# Antibody mutations against a DsrE/DsrF-like family protein

The target is a DsrE/DsrF-like family protein from Eubacteriales.

Target sequence: MKVILHVNEKDRWDMAIGNIHNLLKLDPELIIEMLVHGEAIVNLEEKVSKSLGIYDDLEELSKKGVKFAACNNTMQKMKIDKNEMCDFVTVVPAGVMELIKKQNEGYSYVKP

Starting antibody Fv, numbered sequentially along each chain: VH: QITLKESGPTLVKPTQTLTLTCTFSGFSEDPDYLIFSWIRQPPGKALEWLASILYLDIDSYNPSLKSRLTVTKDTSKNQVVLTMTNMDPVDTATYYCARLYRRALDYWGQGTLVTVSS VL: DIQMTQSPSSLSTSVGDRVTITCRASQDIQKSLAWYQQKPGKAPKLLIYDATKLQSGVASRFSGSGSGTDFTFTISSLQPEDVATYFCQQFWPGLITFGQGTKLEIK

Predicted structure:
């Protein structure tokens, strides 16, 4: 089973992360991607995630196979360089295209 | 040595706009990635969060007060500024600035008492 | 919005006693809870973050436990300098809420 979570609002971040933890409790083999754009994308910056106290949790989830994908168009708009992102973050050309592509690959869509 | 210091008027009249400045220093982290919060405490009452800010466009506000609040951060001056409009006597409180880190407020200023009275 | 219910509102006990204070969140906040100590006329001091983690420089007699909606703060052996008001604080998307506080006194 494969799921893509769509997060573009910073206020929905904790719900989305909570959903990922609960999904992994129910099915540790679940394939999970979190696609991030909008204001929420700053949470994937290494220094910001450390200031927010979320870096260690993100790194742990990544080690469990969760993919964190950041929209390059959003990064360019906000002047965020790839070097500022956590090492485990994957940059995708456009967030909407990633959502379409993964749904075509059989991912279930969730917007928390 | 890390410090946070609130400054601004100690007495305002009802309907006036309050402007408070927090001057911070001594953090080893890049100031652009520091998150600051404003919190107030009416005499003898619980703490109330007002706002937090990372970047100018990345801020959050207490929903019940959002229409009255603006927070800004200027890292070139090491300052965080809170503006609160239409002050009322119920807004009398000690106002604190604090650093938000790991979802908690780990460094606090000493606070400044703001009295709203005619 | 998230309501934090803290109990008891006040507590009087003896030096050396174990002190327990609770906070209940109106909805699941996972481990996004902190505990503070505040002495009269002073700013709050962070003791516990992430529900269970001790802040640097804080004495080991202080501890926190819980997750979800029910959280407990413990002082294993009360010291005279621990007389203060204690607050819990939740962090949830775009909102920080504090408990009403527990005033701790020595008999």
């Amino acid at each position: 089973m494969k799921v893509i979570l769509h997060v573009n609002e910073k206020d929905r971040w904790d719900m989305a992360i909570g959903n990922i933890h609960n999904l992994l409790k129910l099915d540790p083999e679940l394939i999970i991607e979190m696609l991030v754009h909008g204001e929420a994308i700053v949470n994937l910056e290494e220094k910001v995630s450390k200031s927010l106290g979320i870096y260690d949790d993100l790194e742990e989830l990544s080690k469990k196979g969760v993919k964190f994908a950041a929209c390059n168009n959003t990064m360019q708009k906000m002047k965020i360089d790839k070097n500022e992102m956590c090492d485990f973050v994957t940059v995708v050309p456009a967030g909407v295209m990633e959502l379409i592509k993964k749904q075509n690959e059989g991912y279930s869509y969730v917007k928390p | 040595q890390i410090t946070l210091k609130e400054s601004g008027p100690t007495l305002v009249k009802p309907t006036q706009t309050l402007t408070l400045t927090c001057t911070f220093s001594g953090f080893s982290e890049d100031p652009d990635y520091l998150i600051f919060s404003w919190i107030r405490q009416p005499p003898g009452k619980a703490l109330e969060w007002l706002a937090s800010i990372l970047y100018l466009d990345i801020d959050s506000y207490n929903p019940s007060l959002k229409s009255r609040l603006t927070v800004t951060k200027d890292t070139s001056k090491n300052q965080v500024v809170l503006t609160m409009t239409n002050m009322d006597p119920v807004d009398t409180a000690t106002y604190y600035c604090a650093r938000l880190y790991r979802r908690a407020l780990d460094y606090w200023g000493q606070g400044t008492l703001v009295t709203v009275s005619s | 919005d998230i309501q934090m219910t803290q109990s008891p509102s006040s507590l009087s006990t003896s030096v050396g006693d174990r002190v327990t204070i609770t906070c209940r969140a109106s909805q699941d906040i996972q481990k996004s809870l902190a505990w503070y100590q505040q002495k009269p006329g002073k700013a709050p001091k962070l003791l516990i973050y992430d529900a269970t983690k001790l802040q640097s420089g804080v004495a080991s007699r202080f501890s926190g436990s819980g997750s979800g909606t029910d959280f407990t703060f413990t002082i294993s052996s009360l010291q005279p300098e621990d007389v203060a008001t204690y607050f819990c604080q939740q962090f949830w998307p775009g909102l920080i809420t504090f408990g009403q506080g527990t005033k701790l006194e020595i008999k």

All structures and binding outcomes here are computed predictions, not measurements.

## Mutant 1: light-chain Q30R

The predicted verdict on Q30R is neutral. In CDR-L1, light-chain Gln30 hydrogen-bonds to the backbone of target Asp14, whereas the longer, positive arginine forms a salt bridge with target Asp57. Meanwhile, heavy-chain Tyr55, heavy-chain Ile58 and light-chain Pro93 lose their packing on target Val42, Glu39 and Asp11, respectively. These losses may cancel the benefit of the charge pair. The starting design stays.

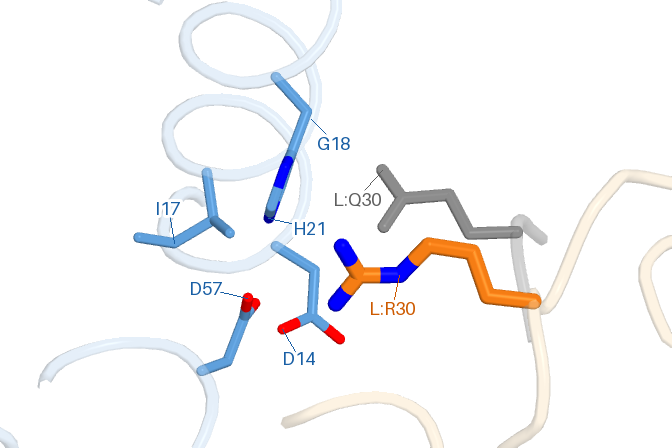
Light-chain Q30R, with the old side chain in gray, the new one in orange, and target residues including Asp14, His21 and Asp57 in blue. Here and below, any dashes link polar atoms that lie close in one sampled model; some don't hold up in repeat predictions, and the text doesn't count them.

## Mutant 2: heavy-chain D59K

With D59K, the antibody is predicted to bind far more weakly than the starting design. Heavy-chain Asp59, in CDR-H2, makes a backbone hydrogen bond to target Lys10. Placing a positive charge near that lysine could be unfavorable, but the mutant has no reliable modeled pose, so contacts cannot confirm a cause. Aspartate stays.

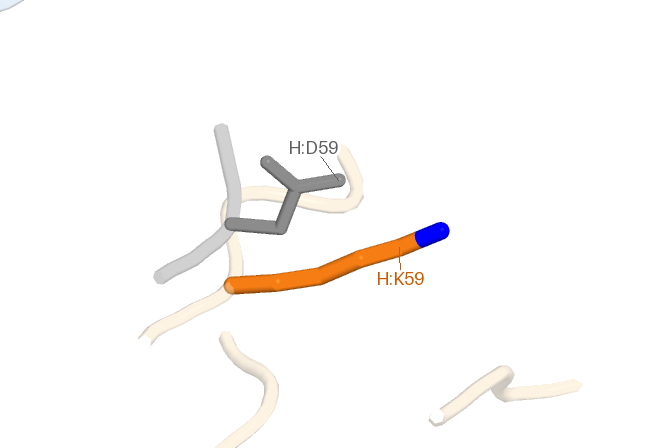
Heavy-chain D59K, with no target residue close enough to be drawn.

## Mutant 3: heavy-chain Y33M

The Y33M mutant is expected to bind much less strongly. Heavy-chain Tyr33, in CDR-H1, lies against target Lys47 and Val48 and makes a backbone hydrogen bond to target Ser51. With methionine, the complex cannot be modeled with confidence. A flexible chain may be a poor substitute for a broad ring on this helical surface, and the mutation is dropped.

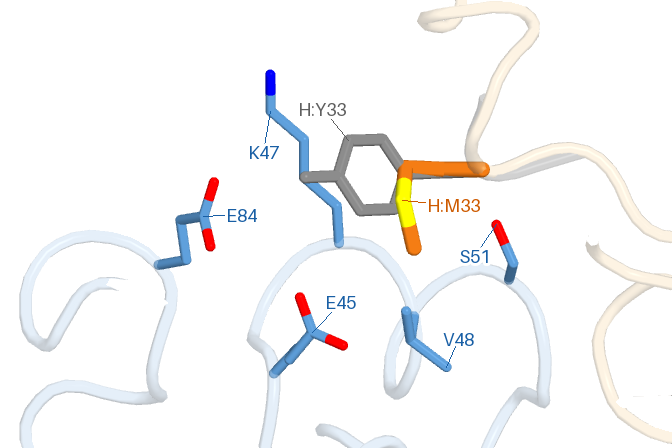
Heavy-chain Y33M laid onto the earlier design's pose, near target Lys47, Val48 and Ser51.

## Mutant 4: heavy-chain Y101P

Think of Y101P as a large downgrade to predicted binding. Heavy-chain Tyr101, in CDR-H3, rests on target Ser51, and the proline mutant finds no convincing placement on the target. Proline removes the ring and restricts the backbone, which might disturb the neighboring heavy-chain Arg102 and Arg103, both of which contact the target. Tyrosine is retained.

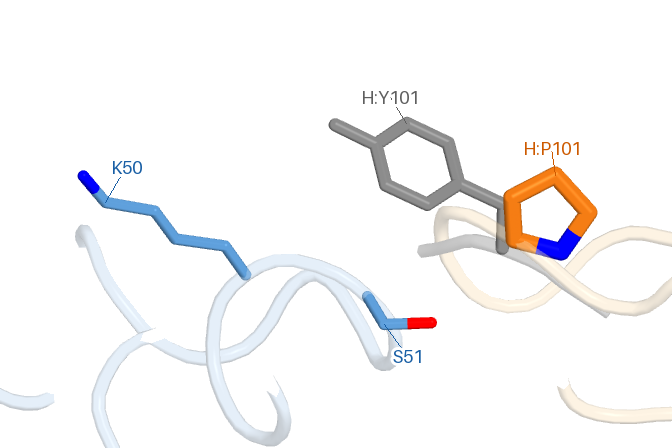
Heavy-chain Y101P beside target Lys50 and Ser51.

## Mutant 5: light-chain P93G

For P93G, the computed verdict is a large gain. Light-chain Pro93, in CDR-L3, packs against target Asp11. Glycine trades that contact for a backbone hydrogen bond to target Asp14. Unlike proline, glycine has a backbone NH and great conformational freedom, and either could help the loop settle against this acidic residue. This mutant becomes the best design so far.

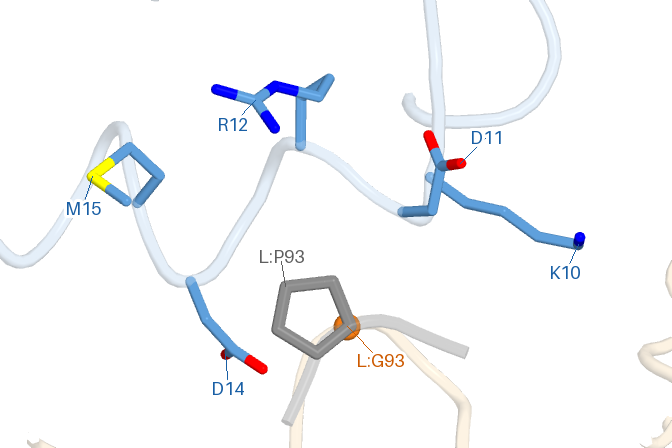
Light-chain P93G among target residues including Asp11, Asp14 and Met15.

## Mutant 6: heavy-chain D59K

Evaluated on the design carrying light-chain P93G, D59K is predicted to leave binding about as strong as before. Heavy-chain Lys59 keeps the backbone hydrogen bond to target Lys10, a kind of contact that need not depend on the side chain.

The same mutation is very costly in mutant 2, so charge repulsion alone cannot explain both results. Perhaps the improved light-chain loop makes the interface more tolerant. D59K is not carried forward.

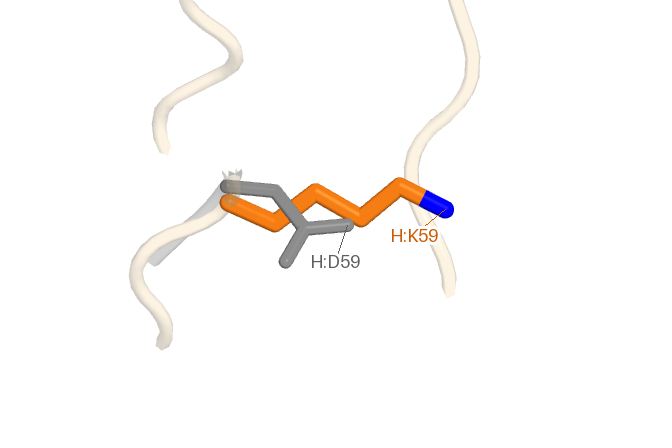
Heavy-chain D59K, with no target residue near enough to appear.

## Mutant 7: heavy-chain R103Y

The R103Y mutant probably binds far less strongly, according to the prediction. Heavy-chain Arg103, in CDR-H3, forms a salt bridge with target Asp14 and a hydrogen bond to the backbone of target Leu52. Tyrosine instead hydrogen-bonds to Asp14 and leans on target Ile54, while heavy-chain Ile35 gains packing on target Ser51. These contacts apparently cannot replace a charge pair and a bond to the target's backbone, so arginine stays.

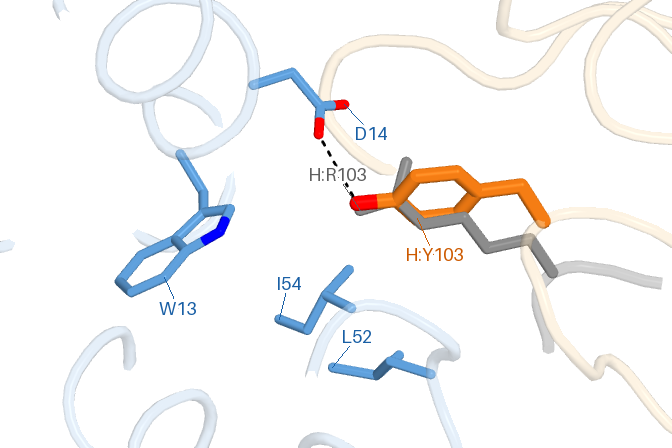
Heavy-chain R103Y with target Trp13, Asp14, Leu52 and Ile54.

## Mutant 8: light-chain Q30R

With light-chain P93G in place, think of Q30R as an upgrade to predicted binding. Light-chain Gln30 now only grazes target Gly18, so there is little to give up. Arginine forms a salt bridge with target Asp57 and a hydrogen bond to target His21, and heavy-chain Ser60 gains a hydrogen bond to target Lys10.

In mutant 1, the same salt bridge comes at the expense of other contacts, which may explain the difference. The best design so far now carries light-chain Q30R+P93G.

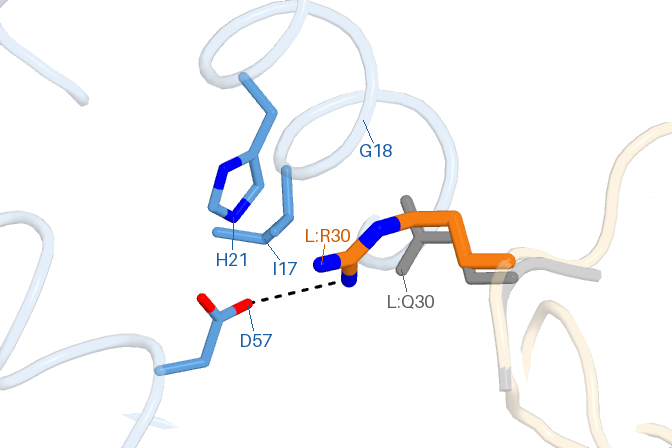
Light-chain Q30R with target Ile17, Gly18, His21 and Asp57.

## Mutant 9: heavy-chain S60D

S60D receives a neutral verdict in the prediction. In CDR-H2, the hydrogen bond from heavy-chain Ser60 to target Lys10 becomes a salt bridge. A charged group pays more to shed its water, which may offset the added attraction. The best design so far keeps serine.

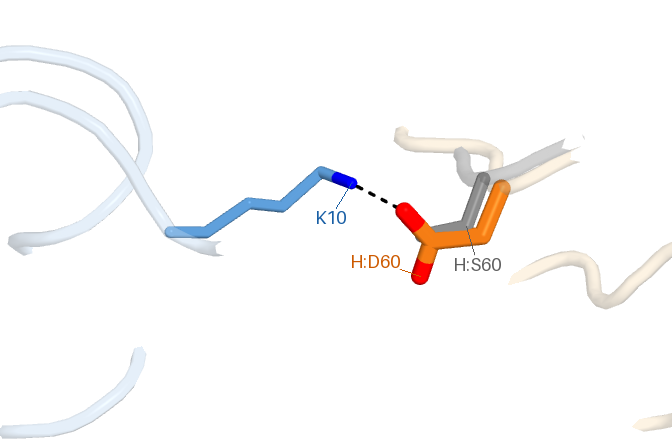
Heavy-chain S60D beside target Lys10.

## Mutant 10: heavy-chain Y33D

With Y33D, modeled binding is far weaker than in the best design so far. Here heavy-chain Tyr33 has its contacts with target Lys47, Val48 and Ser51, plus a hydrogen bond to target Glu84. The aspartate mutant yields no trustworthy pose. Its charge could repel Glu84, but uncharged methionine also fares badly, so loss of the tyrosine ring is the simpler inference. The mutation is dropped.

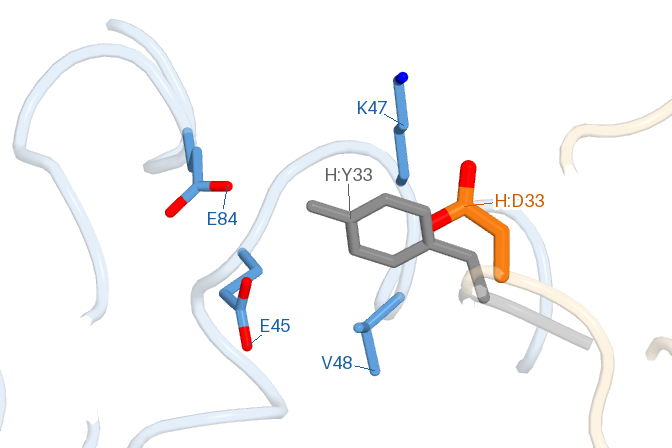
Heavy-chain Y33D with target Glu45, Lys47, Val48 and Glu84.

## Mutant 11: light-chain R30Y

The R30Y mutant is expected to bind much more weakly. Light-chain Arg30 engages target His21 and Asp57, whereas tyrosine makes no lasting contact. Heavy-chain Arg103 also loses its bond to the backbone of target Leu52. This site seems to reward reach and positive charge more than bulk, and arginine remains.

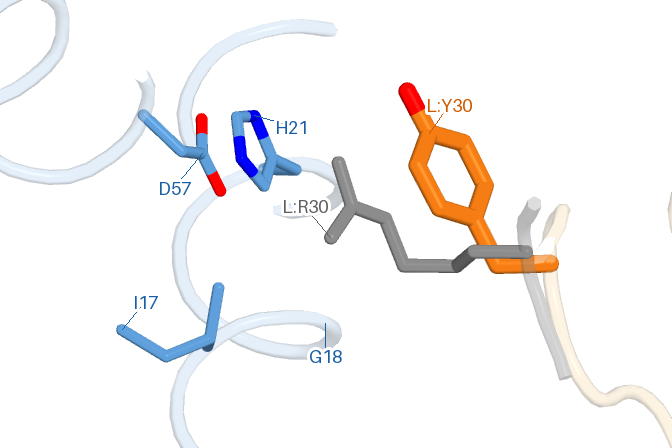
Light-chain R30Y near target Ile17, Gly18, His21 and Asp57.

## Mutant 12: heavy-chain I35V

Think of I35V as a large downgrade to computed binding. Heavy-chain Ile35, in CDR-H1, packs against target Leu52. Valine, one carbon smaller, only brushes target Ser51 and Leu52, and heavy-chain Arg103 again loses its bond to the Leu52 backbone. Even a conservative mutation can evidently loosen a close hydrophobic fit. Isoleucine stays.

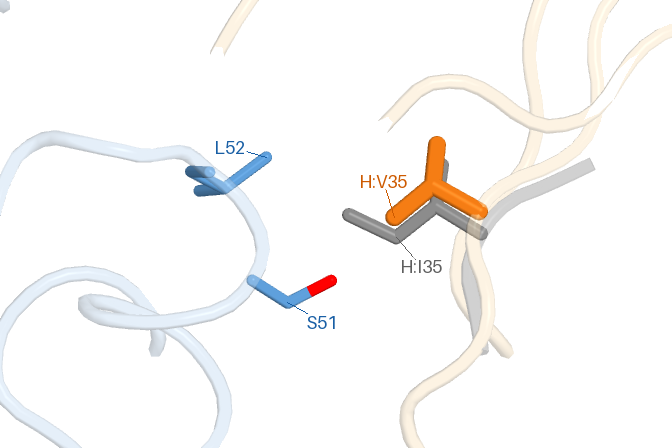
Heavy-chain I35V beside target Ser51 and Leu52.

## Mutant 13: heavy-chain I58M

The predicted verdict on I58M is a loss. Heavy-chain Ile58, in CDR-H2, nestles against target Lys10, Glu39, Val42 and Met78. Methionine keeps only Glu39 and Val42, and the bond from heavy-chain Ser60 to target Lys10 disappears. The branched isoleucine probably fills this patch better than a linear chain of similar size, and it is retained.

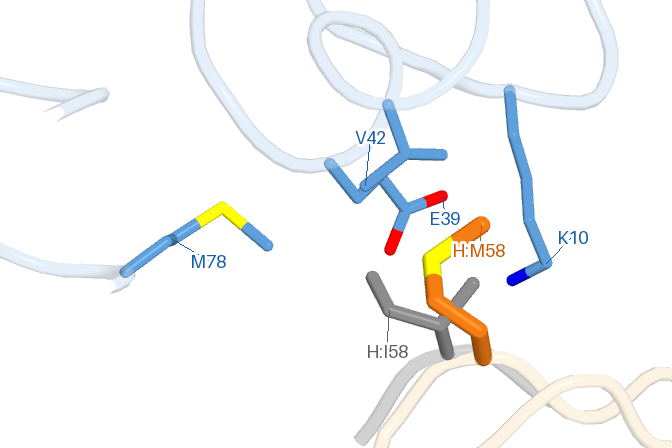
Heavy-chain I58M with target Lys10, Glu39, Val42 and Met78.

## Mutant 14: heavy-chain R102G

With R102G, the antibody is predicted to bind more weakly than the best design so far. Heavy-chain Arg102, in CDR-H3, shares a backbone-to-backbone hydrogen bond with target Ser51 and lies against target Gly53. Glycine preserves the bond but not the packing.

Heavy-chain Ile35 and Tyr101 gain contacts with target Ser51 and Lys50, respectively, while heavy-chain Ser60 loses its bond to target Lys10. The lost packing and a floppier loop may outweigh the gains. The mutation is set aside.

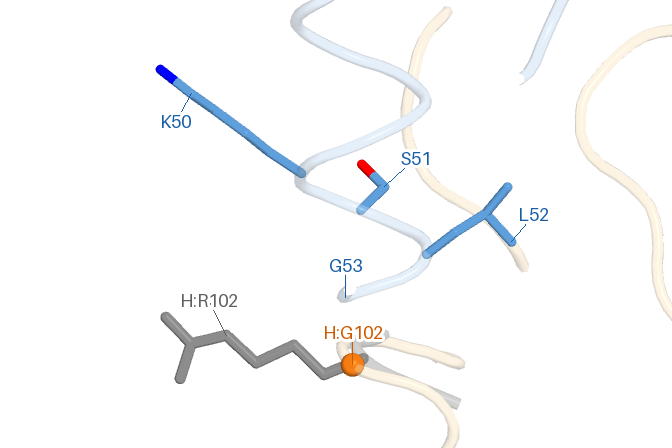
Heavy-chain R102G alongside target Lys50, Ser51, Leu52 and Gly53.

## Mutant 15: light-chain F91N

The F91N mutant is expected to bind less strongly. Light-chain Phe91, in CDR-L3, only skims target Asp14 and Leu52, and asparagine keeps just the faint Asp14 contact. Light-chain Trp92 gains packing on target Met15, but heavy-chain Ser60 and Arg103 lose their hydrogen bonds to target Lys10 and Leu52. The ring may therefore act indirectly, by supporting other antibody residues. Phenylalanine stays.

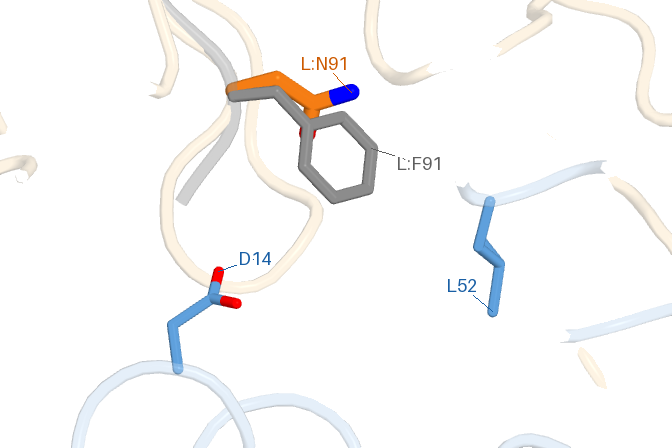
Light-chain F91N near target Asp14 and Leu52.

## Mutant 16: light-chain G94Y

Think of G94Y as an upgrade to modeled binding. Light-chain Gly94, in CDR-L3, makes only glancing contact with target Asp14. Tyrosine packs against target Lys10, Asn43 and Leu52 and hydrogen-bonds to Asn43. A ring with a polar tip suits this mixed surface and appears to fill unused space. Heavy-chain Ser60 loses its bond to target Lys10 here too, suggesting that this bond is dispensable. The mutation is kept.

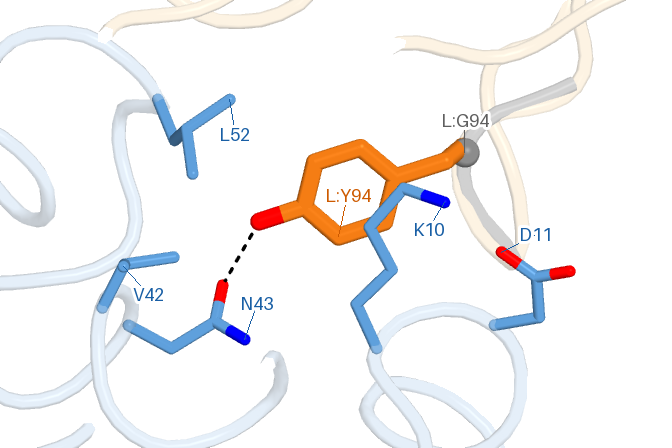
Light-chain G94Y among target residues including Lys10, Asn43 and Leu52.

## Light-chain Q30R+P93G+G94Y

Mutant 16, carrying light-chain Q30R+P93G+G94Y, is the best design overall. It is predicted to bind far better than the start, and its interface is modeled with confidence.

Final sequence: VH: QITLKESGPTLVKPTQTLTLTCTFSGFSEDPDYLIFSWIRQPPGKALEWLASILYLDIDSYNPSLKSRLTVTKDTSKNQVVLTMTNMDPVDTATYYCARLYRRALDYWGQGTLVTVSS VL: DIQMTQSPSSLSTSVGDRVTITCRASQDIRKSLAWYQQKPGKAPKLLIYDATKLQSGVASRFSGSGSGTDFTFTISSLQPEDVATYFCQQFWGYLITFGQGTKLEIK

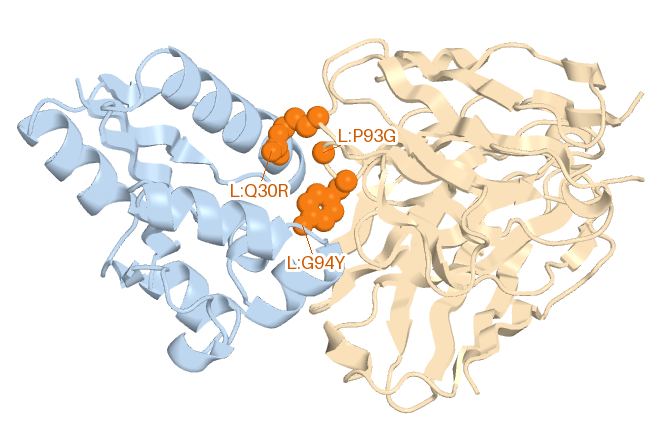
The whole final complex, with the target in pale blue, the antibody in pale orange, and the side chains of light-chain Q30R+P93G+G94Y as orange spheres.

## What this target wants from a binder

On the heavy chain, the predictions favor close packing along the target's Lys47 to Gly53 stretch, using the rings of Tyr33 and Tyr101, the full length of Ile35 and the long side chain of Arg102. They also favor a positive heavy-chain Arg103 linking target Asp14 and Leu52, and a branched heavy-chain Ile58 against target Lys10, Glu39 and Val42.

On the light chain, they favor arginine at 30 for target His21 and Asp57, glycine at 93 for a backbone bond to target Asp14, and tyrosine at 94 for target Lys10, Asn43 and Leu52. The arginine's benefit appears only with that glycine present. Light-chain Phe91 is worth keeping despite its faint contacts.

The predictions argue against removing these rings, shortening or unbranching the isoleucines, replacing the interface arginines, or placing proline at heavy-chain 101 or light-chain 93. Aspartate at heavy-chain 60 brings no predicted benefit, and lysine at heavy-chain 59 is neutral at best.